Reshaping a nanobody against a Dabb family protein

The starting design is a nanobody of 113 residues that sits against a largely helical face of its target, a Dabb family protein from Actinomycetes. All structures and outcomes here come from computation, and none from experiment.

Target sequence, possibly one domain of the protein: MLRHIVLVKSDHPEVEKVLNDLPSLIGQVPGLVEVTVAQDHGSMNRGYDRLFILDFDGPDSLAGWDVHPVHTPIRDTLLALAELIVFDIEAGGDLRQSTPGATHGATEV

Starting nanobody: QVQLQESGGGLVQPGGSLRLSCAASGTDVSYNRMGWYRQAPGKERELVASIVSFGLPIYAESVEGRFTISRDNVKNTLYLQMNSLKPEDTAMYYCRDEYTESWGQGTQVTVSS

Predicted structure:
């Protein structure tokens, strides 16, 4: 399972509305199996106090998200109104592995 | 003050079409999750269609392929195009702004031969 993780820095209300509607993608995006939208409660986030996670069943599904028509309005809003940090990681029962600063689709959300 | 005003309801024969409109003020339909609900006499109000902040439409199974939700951001208006209408579509139809939790007053749709 691949986790597409996006940290979000924005005070803009339109960003908040997009984030709160991301769970609606379930059943609409092939291979998207889980959506998480969360608030950071810590003090060391450097302003990136929201995040979302899109969990895909495999790399083909993550690549399909990159070109999916519903992605465009989401990406356009987030890139215009927010600063983003994007991670793609492998999840499951295996070793956890992170590649710092190396994300596929750093412009995709 | 948020205000939602539905229009476009009426009496139509089975197989006919209607287009409902929901004119909004005090809220911006462009960025809010919006919905159409319906309530037949003696039944619970049920979601018919919604459109999320980024434009994804979501439909109840009973209307998918026959109804289309859309919005005009310039006119600040939500629409429901209803095609291939059936007697079971007879209900009072309500517009809702899910962000502000506001309801319109409703418009009656009656499908009868």
């Amino acid at each position: 399972m691949l986790r597409h993780i996006v940290l979000v820095k924005s005070d803009h209300p339109e960003v908040e509305k997009v984030l709160n509607d991301l769970p609606s993608l379930i059943g609409q995006v092939p291979g998207l199996v889980e959506v998480t939208v969360a608030q950071d409660h810590g003090s060391m986030n450097r302003g990136y106090d929201r995040l979302f996670i899109l969990d895909f069943d495999g790399p083909d599904s993550l690549a399909g998200w990159d070109v999916h028509p519903v992605h465009t309005p989401i990406r356009d809003t987030l890139l215009a109104l927010a600063e983003l940090i994007v991670f793609d990681i492998e999840a499951g029962g295996d070793l956890r592995q992170s590649t710092p600063g190396a994300t596929h689709g750093a412009t995709e959300v | 003050q948020v205000q939602l005003q539905e229009s476009g309801g009426g009496l139509v024969q089975p197989g006919g079409s209607l287009r409902l409109s929901c004119a909004a003020s005090g809220t911006d339909v462009s960025y809010n999750r919006m919905g159409w609900y319906r309530q037949a006499p003696g039944k619970e109000r049920e979601l018919v269609a919604s459109i999320v902040s980024f434009g994804l439409p979501i439909y109840a199974e009973s209307v998918e392929g026959r109804f289309t939700i859309s919005r005009d951001n310039v006119k600040n208006t939500l629409y429901l195009q209803m095609n291939s209408l059936k007697p079971e579509d007879t209900a009072m139809y309500y517009c809702r702004d899910e962000y502000t939790e506001s309801w319109g007053q409703g418009t009656q749709v009656t499908v009868s031969s």

Residues are numbered sequentially along each chain, not by an antibody scheme. In the binder's CDR1 loop, Tyr31 rests on target Glu14, Asn32 hydrogen-bonds to target Lys17, and Arg33 forms a salt bridge with target Asp21. In CDR2, Val52 and Ser53 also meet Asp21, Phe54 lies among mostly nonpolar target side chains, and Leu56 reaches target Ser24, Gln28 and Val70. From CDR3, Tyr99 leans on Lys17. Every replacement is made in the binder, and each variant is built on and compared with the current lead, initially this design.

Does the binder attach better after Phe54Ser? No, it is predicted to attach far less well, and the starting design stays. Phe54 touches target Val18, Asp21, Leu22, Leu25, Val70, Pro73 and Ile74, whereas the serine variant has no reliable docked position. A small polar side chain probably leaves this greasy hollow unfilled.

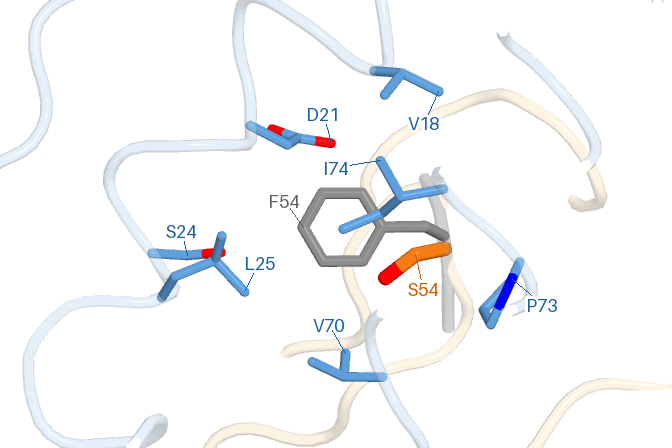
Phe54Ser is overlaid on the earlier pose near target Val18, Leu25, Val70 and Ile74, with the old side chain gray, the new one orange and target residues blue. Each close-up shows one of several predicted models, with close polar atoms joined by dashes; the text counts only contacts that most of the models share.

Consider Ser53Thr. Does it raise, lower or preserve binding? It lowers predicted binding and is set aside. Threonine keeps serine's hydrogen bonds to target Asp21 but loses the one to the backbone of target Lys17, and binder Phe54 loses touch with target Val18. The extra methyl group seems to crowd a snug polar site.

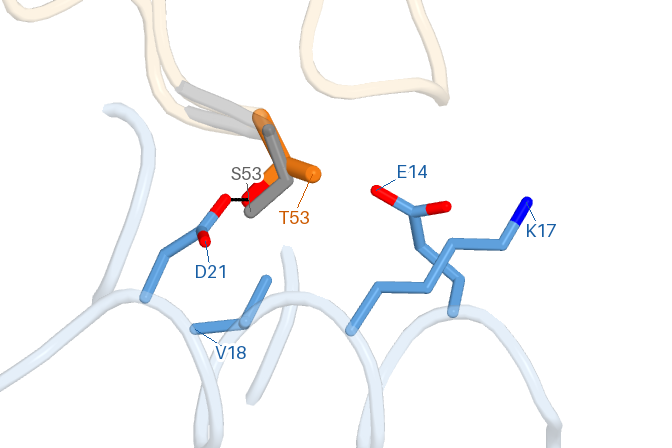
Ser53Thr is shown with target Lys17, Val18 and Asp21.

Does the variant with Leu56Gln and Ile58Leu hold on as well as before? No, its predicted hold is far weaker, and it is dropped. In the current lead, Leu56 lies against target Ser24, Gln28 and Val70, while Ile58, also in CDR2, grazes Ser24. The variant cannot be placed with confidence. Polar glutamine may suit Val70 poorly, but either replacement could be responsible.

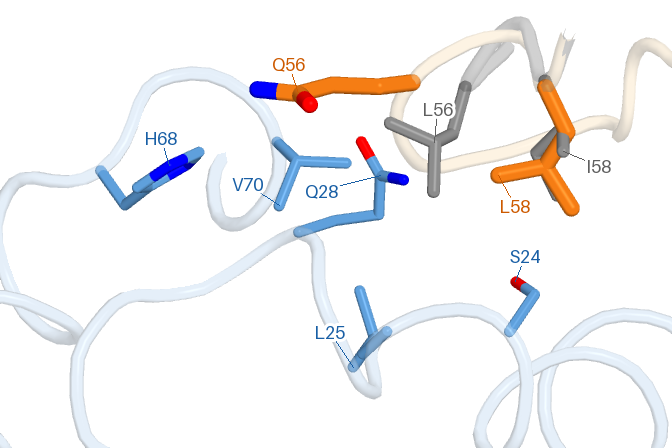
Leu56Gln and Ile58Leu are overlaid on the earlier pose near target Ser24, Gln28 and Val70.

What does Tyr31Phe do to the interaction? Nothing notable: the predicted interaction holds, and the current lead keeps its tyrosine. Both rings rest on target Glu14, which suggests that the tyrosine hydroxyl adds little here.

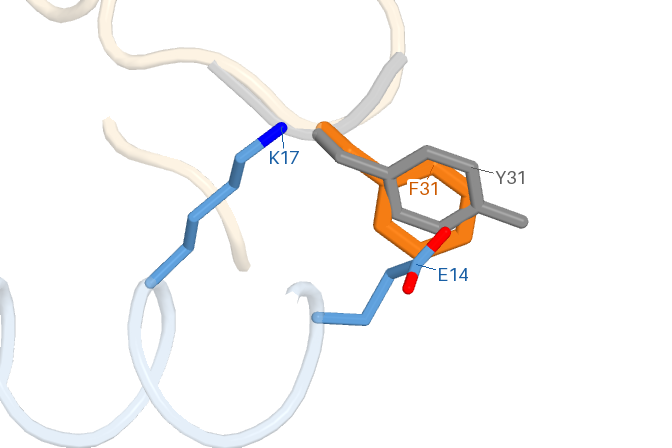
Tyr31Phe is shown with target Glu14 and Lys17.

Do Phe54Trp and Leu56Phe together improve attachment? No, predicted attachment is much poorer, and the pair is discarded. Both CDR2 side chains grow, and no dependable pose remains in which to trace their contacts. Tryptophan may be too bulky for the hollow around target Leu22, Leu25 and Ile74, though this variant cannot separate the two replacements.

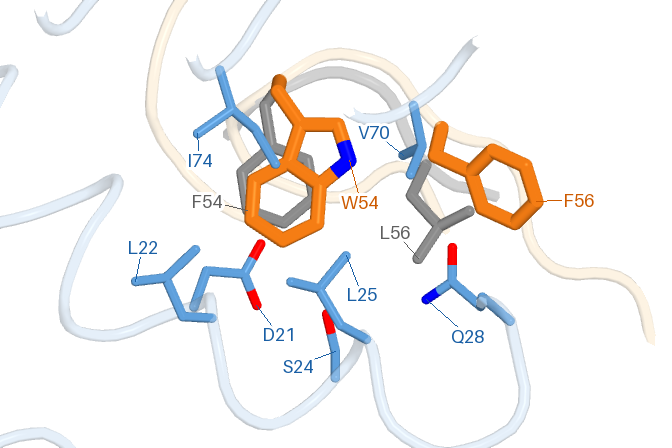
Phe54Trp and Leu56Phe are shown with target Leu22, Leu25, Gln28, Val70 and Ile74.

Take Arg33Tyr. Does binding rise, fall or stay level? It falls sharply in the prediction, so arginine stays. Neutral tyrosine cannot reproduce the salt bridge to target Asp21, and the model finds no convincing way to dock the variant. Losing that charge pair is a likely cause.

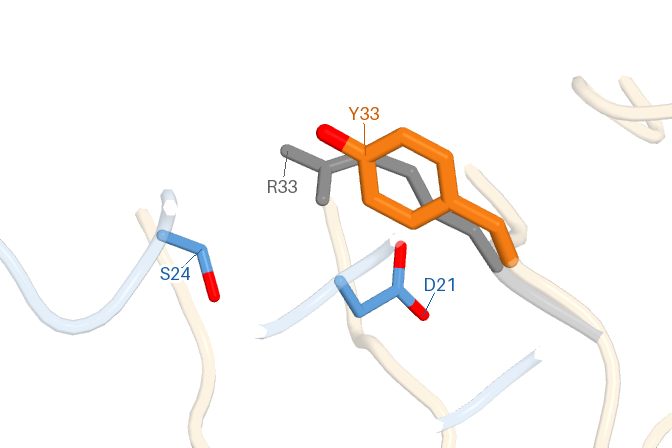
Arg33Tyr is overlaid on the earlier pose beside target Asp21 and Ser24.

With Val52Leu and Leu56Phe, does the binder still hold on as well? Yes, it is predicted to hold even better, and this variant becomes the current lead. Leu52 keeps valine's contact with target Asp21 and also reaches target Ser24. Phe56 gives up Ser24 but still covers target Gln28 and Val70. Nearby, binder Arg33 gains a hydrogen bond to Ser24, and binder Ile58 settles against Gln28.

The larger side chains appear to fill out the interface, although neither can take the credit alone. Since Phe56 is accommodated here, tryptophan becomes the likelier culprit in the earlier pairing with Phe54Trp.

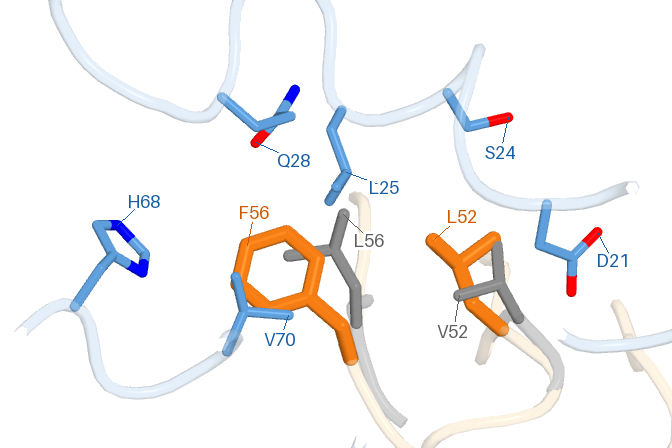
Val52Leu and Leu56Phe are shown with target Asp21, Ser24, Gln28 and Val70.

What does Arg33Tyr do in this new setting? It greatly loosens the predicted interaction and is again left behind. Arginine now lies against target Asp21, pairs with its charge and hydrogen-bonds to target Ser24. With tyrosine the pose is once more uncertain, so the CDR2 replacements do not seem to make arginine dispensable.

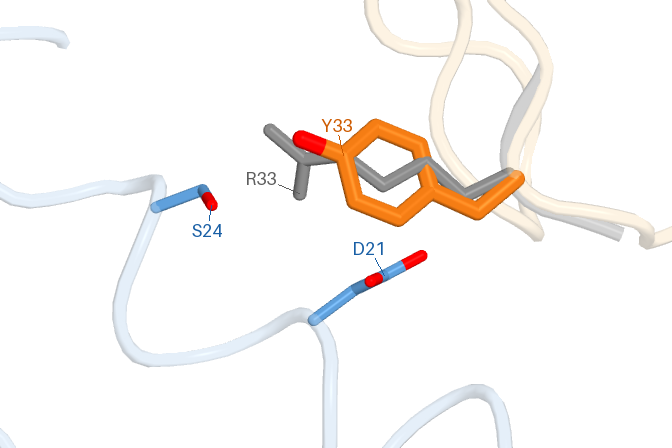
Arg33Tyr is overlaid on the current lead's pose near target Asp21 and Ser24.

Is attachment any better after Tyr99Ser? No, it is expected to be far worse, and tyrosine is retained. The CDR3 ring lies against target Lys17, while the serine variant has no trustworthy placement. A broad ring can cover the hydrocarbon stretch of a lysine, and serine is probably too short to do so.

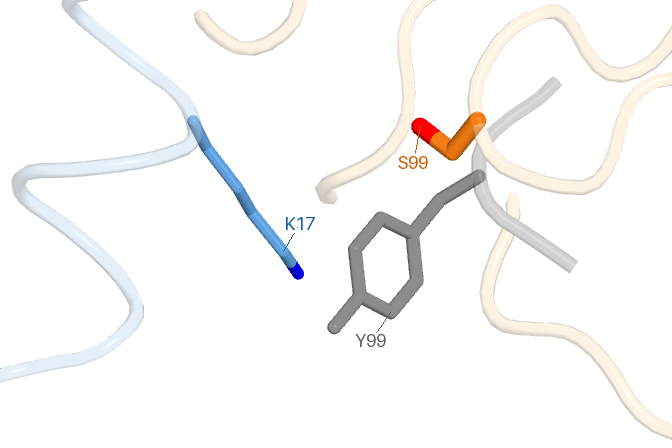
Tyr99Ser is shown with target Lys17.

Consider Leu52Ile with Tyr99His. Do they raise, lower or preserve binding? They lower computed binding greatly, and neither is kept. Leu52 touches target Asp21 and Ser24, and Tyr99 touches target Lys17, but the variant's pose is too uncertain to compare. Isoleucine branches closer to the backbone and histidine offers a smaller, more polar ring. Either could disturb the fit.

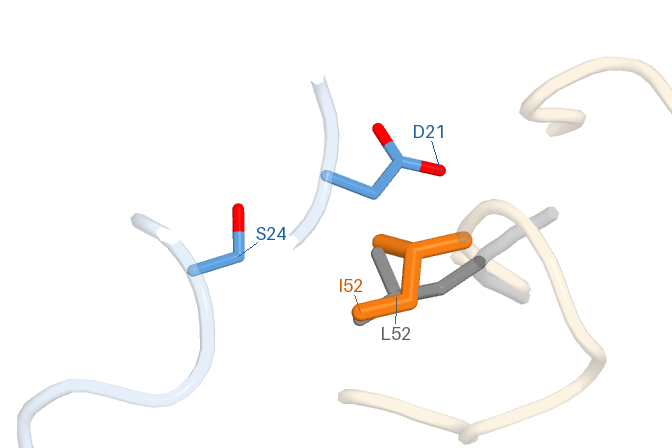
Leu52Ile is overlaid on the earlier pose beside target Asp21 and Ser24.

Does the Ile58Gln variant keep as good a hold? No, the modelled hold is far weaker, so isoleucine remains. Ile58 sits against target Ser24 and Gln28, which glutamine only brushes. Binder Arg33 also loses its close packing on target Asp21, and binder Phe54 parts from target Leu22. A compact nonpolar side chain at 58 may help seat the rest of the interface, even though the target residues it meets are polar.

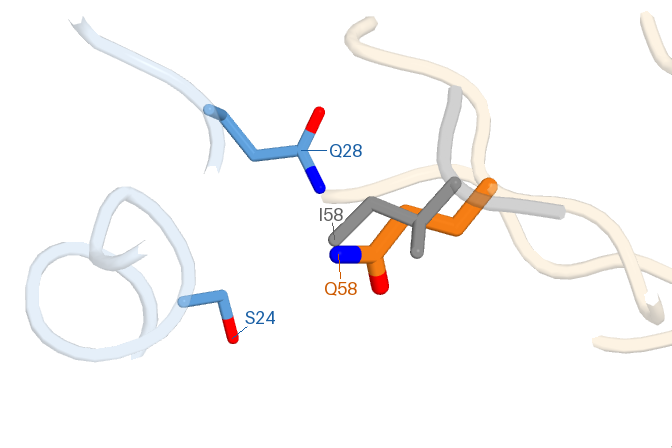
Ile58Gln is shown with target Ser24 and Gln28.

How does Arg33Pro affect the interaction? It loosens it severely in the model and is not adopted. Proline touches target Asn20 in place of arginine's links to Asp21 and Ser24, and the binder shifts. Binder Tyr31 moves from target Glu14 to Lys17, Asn32 loses its hydrogen bond to Lys17, and Leu52 leaves Ser24. New contacts, such as binder Phe56 on target Pro69, apparently cannot make up for the lost polar anchor.

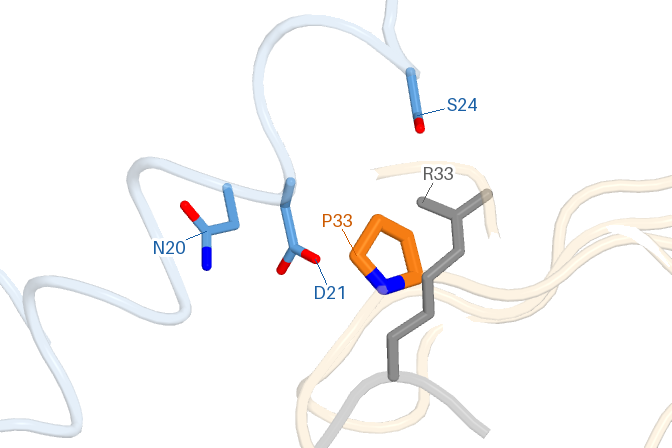
Arg33Pro is shown with target Asn20, Asp21 and Ser24.

Does Arg33Trp make the binder attach better? No, predicted attachment is far poorer, and the current lead stands. Arginine's bonds to target Asp21 and Ser24 give way to a complex that cannot be modelled with confidence. Tryptophan is large and can donate a hydrogen bond, but that seems no substitute for a positive charge reaching Asp21.

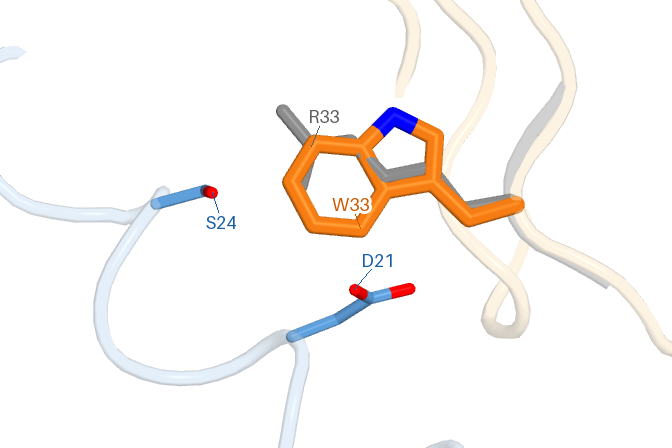
Arg33Trp is overlaid on the earlier pose next to target Asp21 and Ser24.

Take Arg33Lys with Ser53Leu. Does binding go up, go down or hold? It is predicted to go down steeply, and both are set aside. Lys33 hydrogen-bonds to target Ser24 and the backbone of Asn20 but makes no salt bridge with Asp21. Leu53 touches target Lys17 and Val18 and keeps its backbone bond to Asp21, yet loses serine's side-chain hydrogen bonds. Binder Phe54 also slips off Asp21 and Leu22. Keeping the charge does not guarantee keeping the salt bridge, though the blame cannot be divided between the two replacements.

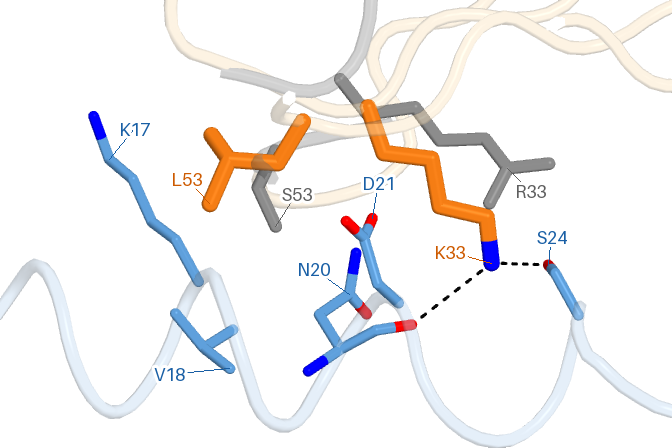
Arg33Lys and Ser53Leu are shown with target Lys17, Val18, Asn20, Asp21 and Ser24.

Does the variant with Phe56Tyr and Tyr99Gln hold on as well as before? No, its computed hold is much weaker, and it goes no further. Tyr56 stays on target Val70 but trades Gln28 for Pro69, while Gln99 scarcely reaches target Lys17. Binder Tyr31 and Leu52 also lose their contacts with target Glu14 and Ser24, respectively. Poor cover of Lys17 would echo Tyr99Ser, but the added hydroxyl at 56 may matter too.

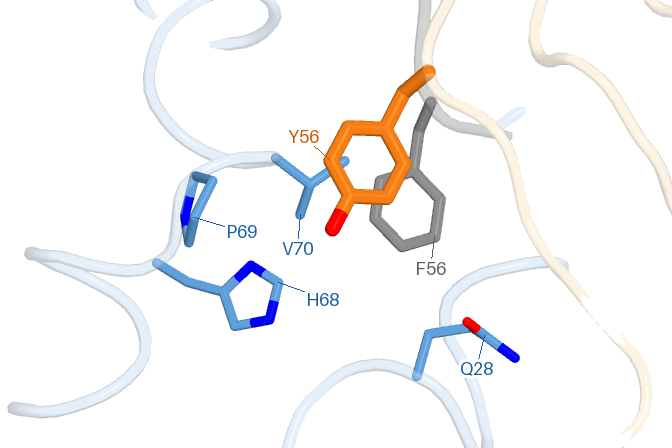
Phe56Tyr is shown with target Gln28, Pro69 and Val70.

What does Tyr31Lys do to the interaction? It tightens the predicted interaction, and this variant becomes the current lead. Lysine lies against target Glu14 as tyrosine did, and adds a salt bridge to it. That charge pair plausibly explains the gain, since exchanging one neutral ring for another here made little difference.

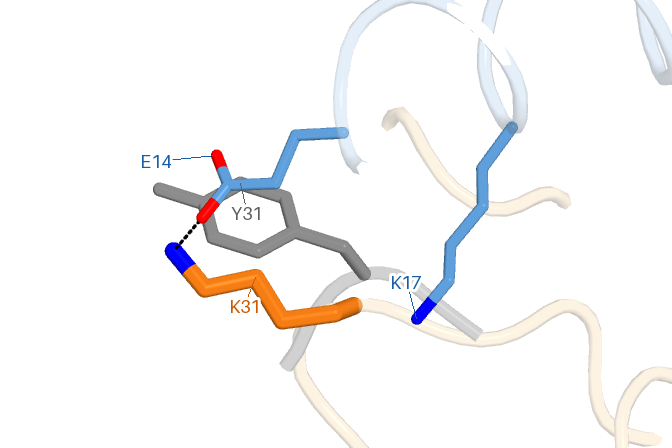
Tyr31Lys is shown with target Glu14 and Lys17.

Does the binder attach better after Phe56Leu and Tyr99Trp? No, it is predicted to attach about as before, and the current lead is unchanged. Phe56 by now touches target His68 as well as Gln28 and Val70, and leucine keeps only the latter two. Trp99 preserves the contact with target Lys17 and extends to Glu16. Both replacements may be neutral, or a loss at one may offset a gain at the other.

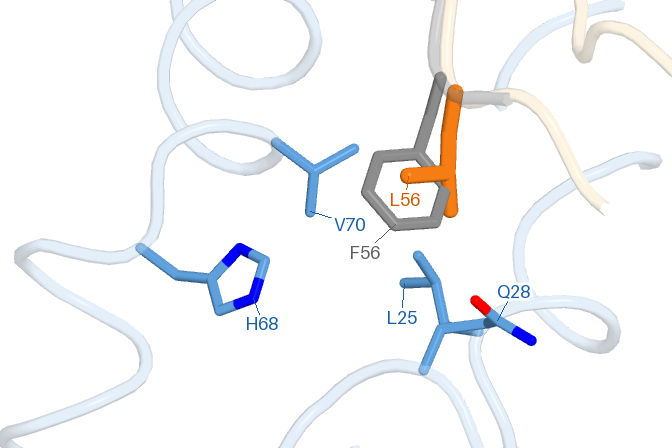
Phe56Leu is shown with target Gln28, His68 and Val70.

The best design overall carries Tyr31Lys, Val52Leu and Leu56Phe. It is predicted to bind better than the starting design, and its interface is modelled with confidence.

Final nanobody: QVQLQESGGGLVQPGGSLRLSCAASGTDVSKNRMGWYRQAPGKERELVASILSFGFPIYAESVEGRFTISRDNVKNTLYLQMNSLKPEDTAMYYCRDEYTESWGQGTQVTVSS

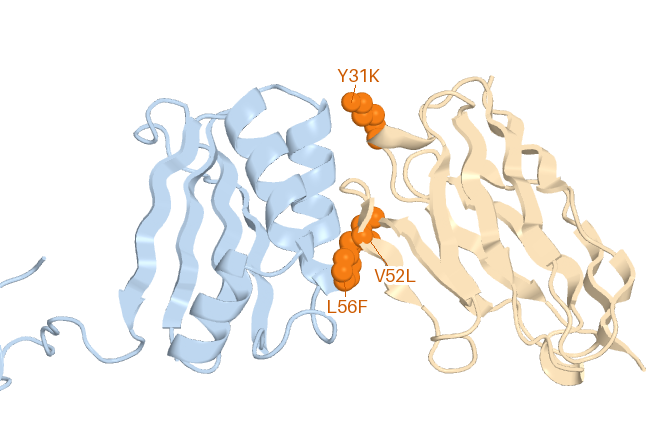
The whole final complex is shown with the target pale blue, the binder pale orange and the side chains that differ from the start as orange spheres.

For this target, the predictions favor a nonpolar center flanked by well-placed polar groups. Phenylalanine at binder position 54 fills the hollow between the target's helices. Arginine at 33 pairs with target Asp21 and bonds to Ser24, while a small serine at 53 bonds to Asp21 and the backbone of Lys17. Position 99 appears to need a large aromatic ring against Lys17, and lysine at 31 complements target Glu14. Leucine at 52 and phenylalanine at 56 are favored as a pair, with isoleucine at 58 against target Ser24 and Gln28.

The predictions argue against serine at 54 or 99, extra bulk at 53, glutamine at 58, and neutral rings or proline at 33. Tryptophan at 54, lysine at 33 and more polar side chains at 56 also warrant caution, although each appears only alongside another replacement.